Side-chain replacements in a minibinder against a TTF-type domain

The site on this TTF-type domain-containing protein from Mesangiospermae posed a mixed chemical problem. Leucines and aromatic rings lay beside charged side chains and loop backbone, so a binder had to cover nonpolar surface while accommodating polar groups that would otherwise face water.

Target sequence: MVDILLQKGPKRDKSIRHGPRDKISRRFSATAYSRVLPNGETCDREWLVYSKDLDKIFCFCCKLLRKGLVRGSLANEGFSDWIHLSGRLQQHETSREHVTNMSTWYDLRTRLKNNQTIDKVAQ

Starting binder, 74 residues: SNELKDVYGMDKDEAIELVRELKKMIKDSDYSDEDKDILARIAKNILDDLEAGGNEEAEILMEILAKIIRRLRQ

All structures and binding outcomes here were computed predictions, and none was measured. Each mutant was made from, and compared with, the best design so far, called the reference. Replacements always refer to the binder.

Mutant 1. E3R, R41S and E57K together ranked far lower than the start. Salt bridges from E3 (helix 1) to target R12 and from E57 (helix 4) to target K63 vanished with the charge reversals. In helix 3, the short S41 lost arginine's hydrogen bond to the backbone of target L65, and the binder shifted. Any of these losses could have contributed.

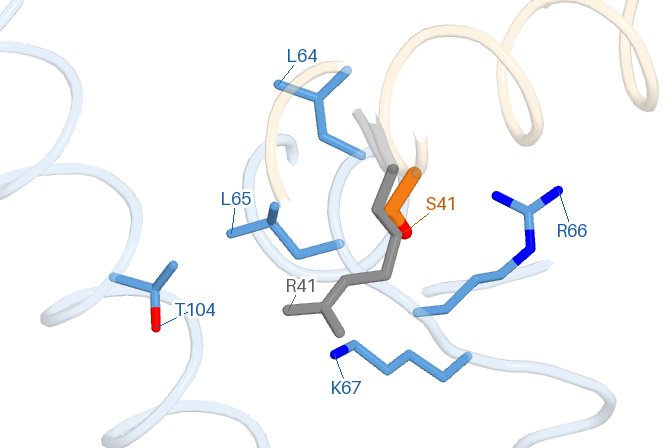
R41S near target L64, L65, R66 and K67, with the old side chain gray, the new one orange and target residues blue. Each close-up shows one of several predicted models, with close polar atoms joined by dashes; the text counts only contacts that most of the models share.

Mutant 2. R73P left predicted affinity about the same and was not kept. In the C-terminal loop, arginine had packed against target L6 and paired with target D119, whereas proline only grazed target Q116. The original contacts appeared dispensable.

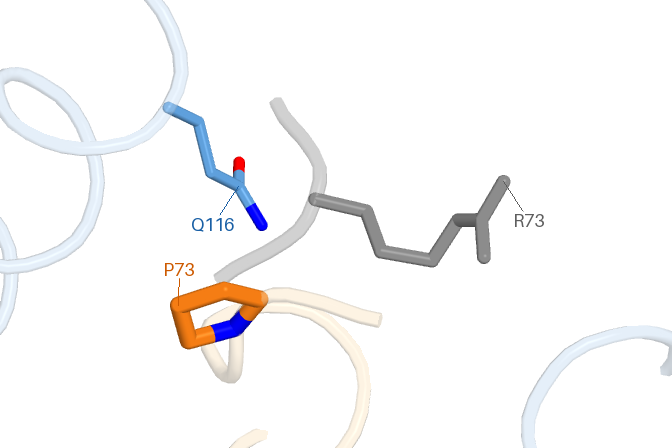
R73P beside target Q116, with the old binder overlaid on the new pose.

Mutant 3. With S1W, E34Q and D49W, predicted affinity fell. The N-terminal serine's hydrogen bond to target D53 was lost, while E34 in helix 3 had had little contact to lose. Farther along that helix, W49 lay against target K63 but could not reproduce aspartate's salt bridges to target K63 and R66, a plausible cost.

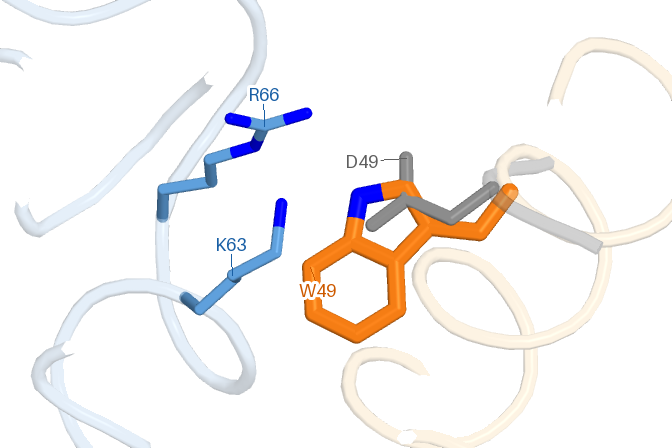
D49W with target K63 and R66.

Mutant 4. D35E and D49E scored far below the reference, and no reliable complex emerged. These helix 3 aspartates had paired with target R111 and with target K63 and R66, respectively. Glutamate preserves the charge but adds a methylene, suggesting that reach mattered at one or both positions.

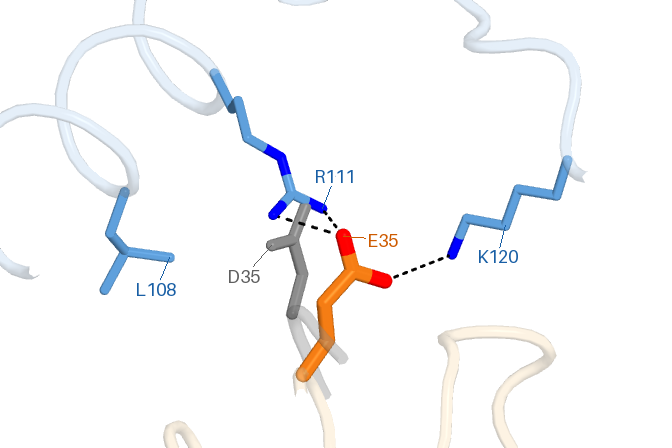
D35E with target L108, R111 and K120.

Mutant 5. N45W, I64M and R73M were predicted to impair binding severely, leaving the placement uncertain. N45 in helix 3 had hydrogen-bonded to the backbone of target L64 and R66, a role poorly suited to bulky tryptophan. I64 in helix 4 had packed against target V49, F60 and L64. These seemed likelier sources of trouble than position 73, which had tolerated proline.

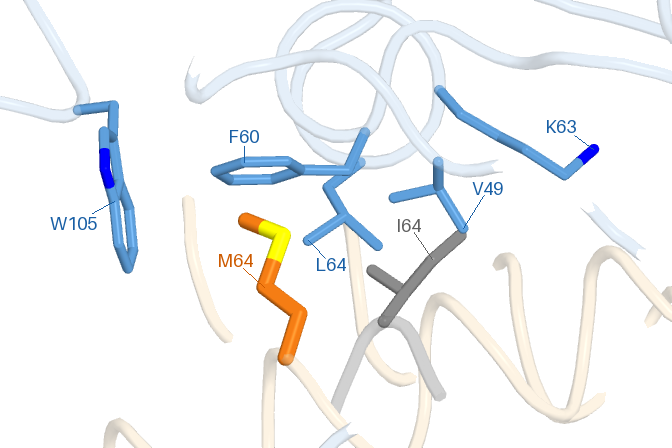
I64M overlaid on the earlier pose, among target V49, F60, K63, L64 and W105.

Mutant 6. Predicted affinity fell sharply with L18P and D49A, and the binder found no dependable position. L18 had rested on target M1 and V2, and proline could have disrupted helix 2 there. Alanine also removed the carboxylate facing target K63 and R66.

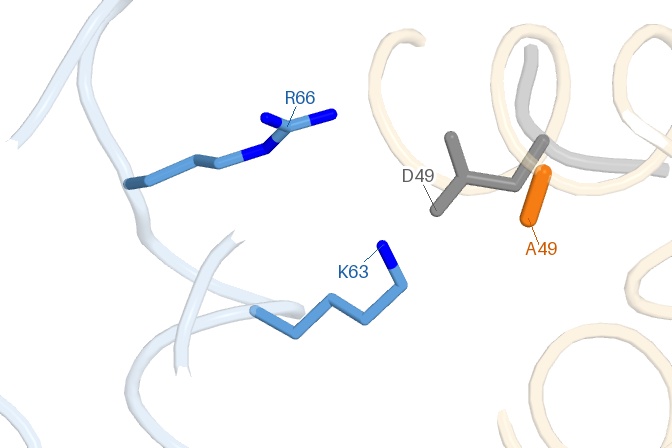
D49A with target K63 and R66.

Mutant 7. L72W ranked level with the reference and was set aside. This loop leucine had touched target W105, R109 and L112, while tryptophan retained only L112. Neither the extra bulk nor the lost packing seemed to matter much.

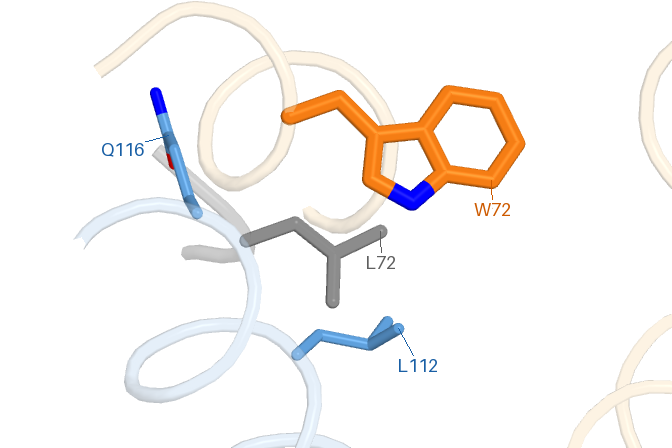
L72W near target L112 and Q116, with the old binder overlaid on the new pose.

Mutant 8. E3K and R70Q made little difference to predicted affinity and were not retained. The salt bridge to target R12 disappeared, while position 70 in helix 4 stayed at the fringe of target L6 and P10. Tolerance of this charge reversal pointed toward R41S or E57K as the problem in mutant 1.

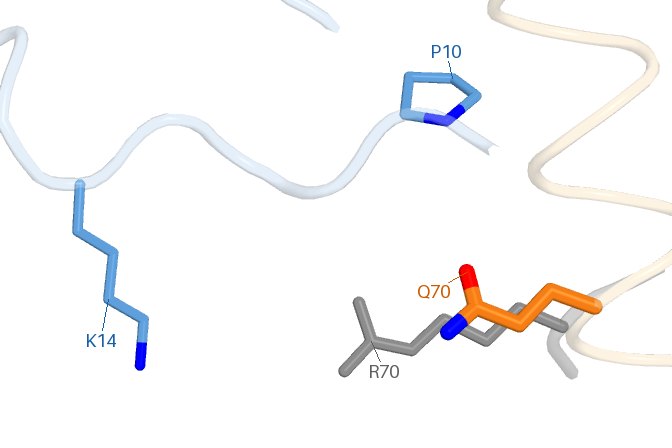
R70Q with target P10 and K14.

Mutant 9. G54M ranked higher and became the reference. The glycine, in the loop before helix 4, had made no lasting contact, but methionine reached target E77. The binder shifted, bringing E57 against target L54 and adding a hydrogen bond from the N45 backbone to target R66, although L39 and I46 lost some packing. The gain probably reflected both added surface and reseating.

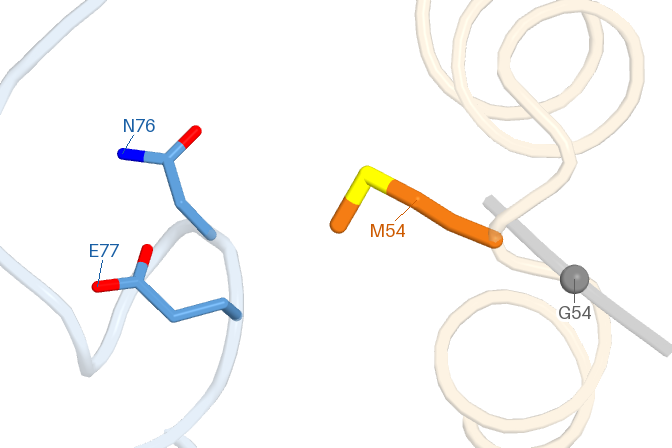
G54M near target N76 and E77, with the old binder overlaid on the new pose.

Mutant 10. D49L and I64V were expected to reduce affinity greatly and gave no trustworthy arrangement. Leucine could not pair with target K63 and R66, and valine shortened a side chain that had nestled among target P10, F60, L64 and W105. Their effects could not be separated.

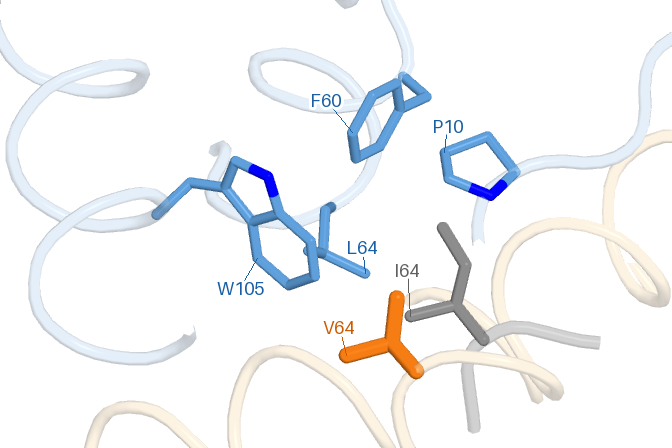
I64V among target P10, F60, L64 and W105.

Mutant 11. Predicted affinity rose with M25K and E57L, and both were carried forward. Position 25 in helix 2 had no steady contact before or after. E57 had been lying against target L54, F58 and E77 without its original salt bridge. Leucine packed on target F58 and K63, and binder M54 gained target L54 and F58. Removing an acid from beside an aromatic ring and another acid was a plausible benefit.

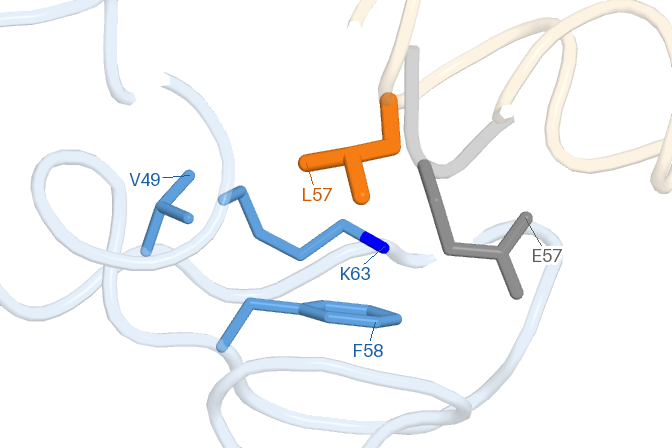
E57L near target V49, F58 and K63, with the old binder overlaid on the new pose.

Mutant 12. Y31F, R41D and N45M ranked far lower, with no credible pose. Phenylalanine might have preserved the loop tyrosine's packing on target L112. However, neither aspartate nor methionine could donate the side-chain hydrogen bonds that R41 and N45 had made to the backbone of target L64, L65 and R66.

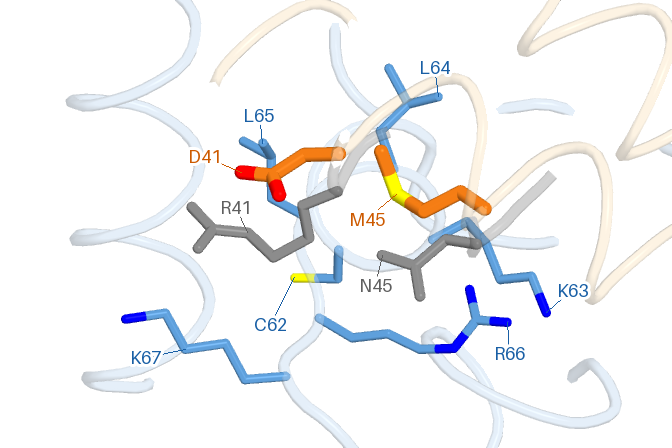
N45M and R41D overlaid on the earlier pose, beside target residues C62 through K67.

Mutant 13. E34R, K67R and L72E scored above the reference and were adopted. In helix 4, K67 had packed on target L5, whereas arginine hydrogen-bonded to the backbone of target K8, a possible gain. R34 packed against target R111 despite their like charges, and position 72 by now made no steady contact as either leucine or glutamate. No replacement could be credited individually.

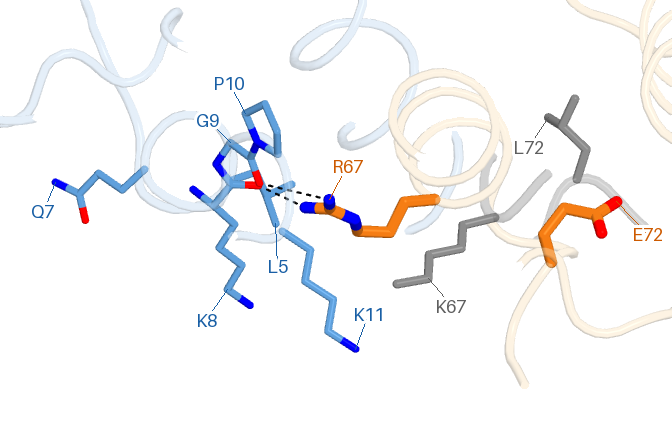
K67R and L72E, with target L5 and Q7 through K11.

Mutant 14. R73P, on this newer reference, again ranked about even and was dropped. Neither arginine nor proline engaged the target consistently, as might be expected of a free tail.

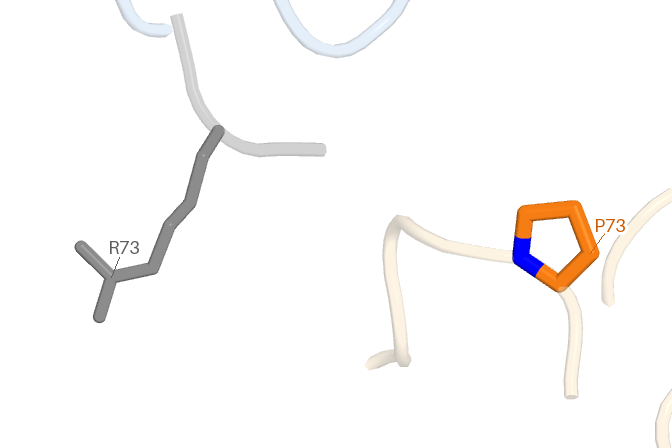
R73P, with the old binder overlaid on the new pose and no target residue close enough to draw.

Mutant 15. K27R had no clear effect on predicted affinity and was not kept. It preserved a positive charge at a helix 2 position away from the interface.

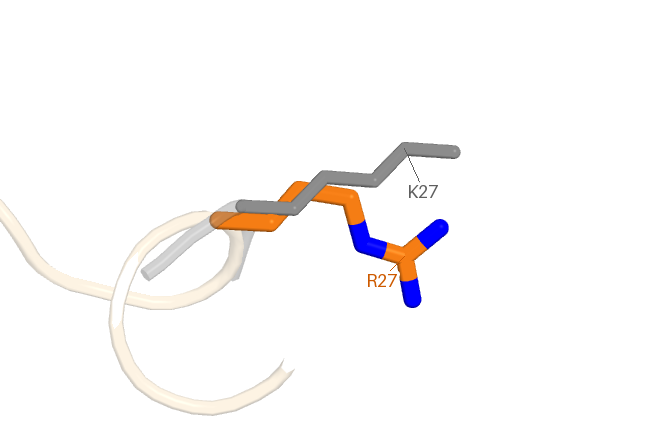
K27R, with no target residue close enough to draw.

Mutant 16. For D35N, M54P and E56M, predicted affinity dropped steeply. Neutral N35 lost the salt bridge to target R111, and P54 gave up the packing on target L54, F58 and E77. E56 in helix 4 had hydrogen-bonded to target S51 and the backbone of target K52 and D53, whereas methionine merely touched target L54. The binder moved, with several plausible causes.

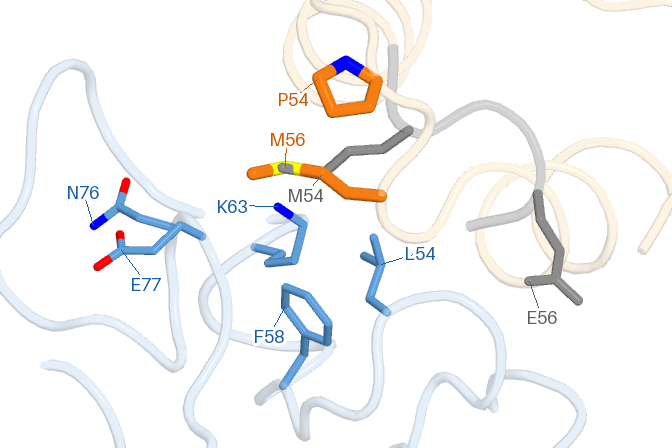
E56M and M54P near target L54, F58, K63, N76 and E77, with the old binder overlaid on the new pose.

Mutant 17. L39Y and E56N scored far below the reference. In helix 3, tyrosine kept leucine's contact with target L108 but lost target L112. N56 hydrogen-bonded to target S51 and D53 but lacked glutamate's backbone bonds. The binder shifted and Y31, D35 and I38 lost packing, suggesting that the ring fitted poorly, the amide was too short, or both.

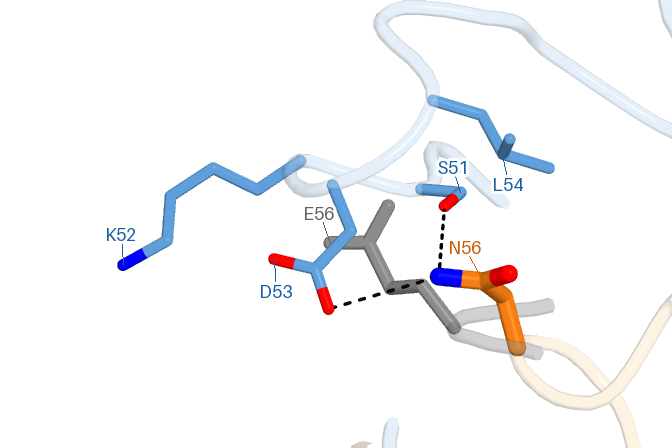
N56 replacing E56 beside target S51, K52, D53 and L54.

Mutant 18. I42A and R71G were predicted to improve binding and entered the reference. In helix 3, isoleucine had touched target L64, L65 and W105, while alanine kept only L64. R71 in helix 4 had no stable contact, and glycine just brushed target K113. The contacts did not explain the gain.

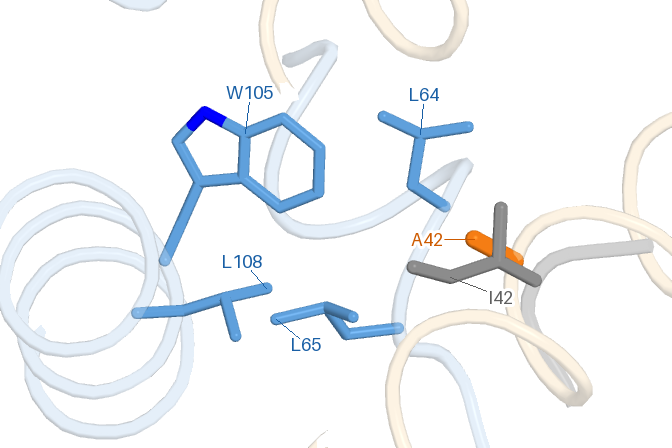
I42A among target L64, L65, W105 and L108.

Mutant 19. K27R once more ranked alongside the reference and was left out. Neither basic side chain made lasting contact with the target.

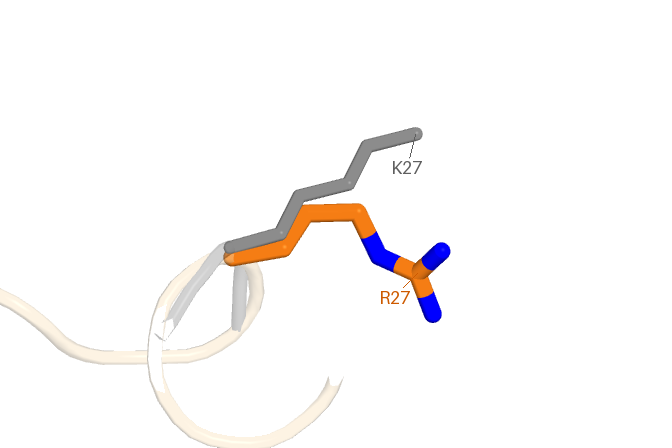
K27R, with no target residue within drawing range.

The best design was mutant 18, carrying M25K, E34R, I42A, G54M, E57L, K67R, R71G and L72E. It ranked far higher than the start, and its interface was predicted with confidence.

Final binder: SNELKDVYGMDKDEAIELVRELKKKIKDSDYSDRDKDILARAAKNILDDLEAGMNELAEILMEILARIIRGERQ

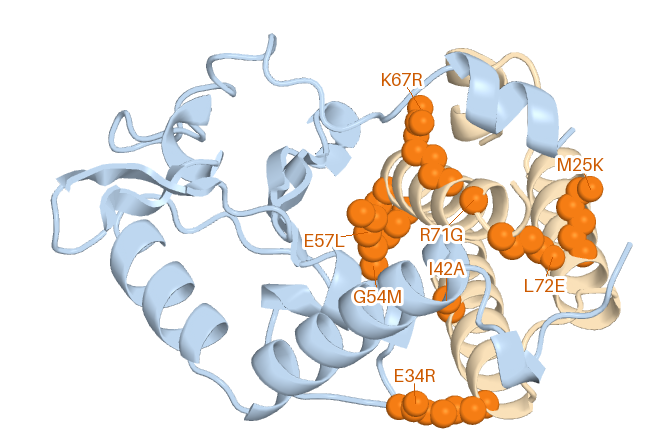
The final complex, with the target pale blue, the binder pale orange and side chains that differ from the start as orange spheres.

The predictions favored a nonpolar center on this target. Binder L61, I64 and I68 covered target F60, L64 and W105, while I38 and L39 met the target helix bearing L108 and L112, and L18 met the target's N-terminus. Methionine at 54, the only gain isolated by a single replacement, joined leucine at 57 around target F58. Alanine sufficed at 42.

Around that center, the favored designs kept short acids at 35 and 49, facing target R111 and target K63 and R66. They also kept R41 and N45 as donors to the target backbone at L64 through R66, and E56 as an acceptor near target S51 through D53. Binder positions 3, 27, 70, 72 and 73 tolerated change. The predictions argued against lengthening or neutralizing the aspartates, removing the backbone hydrogen bonds, enlarging L39, altering I64 or placing proline at 18 or 54, although each of these warnings came from combined replacements.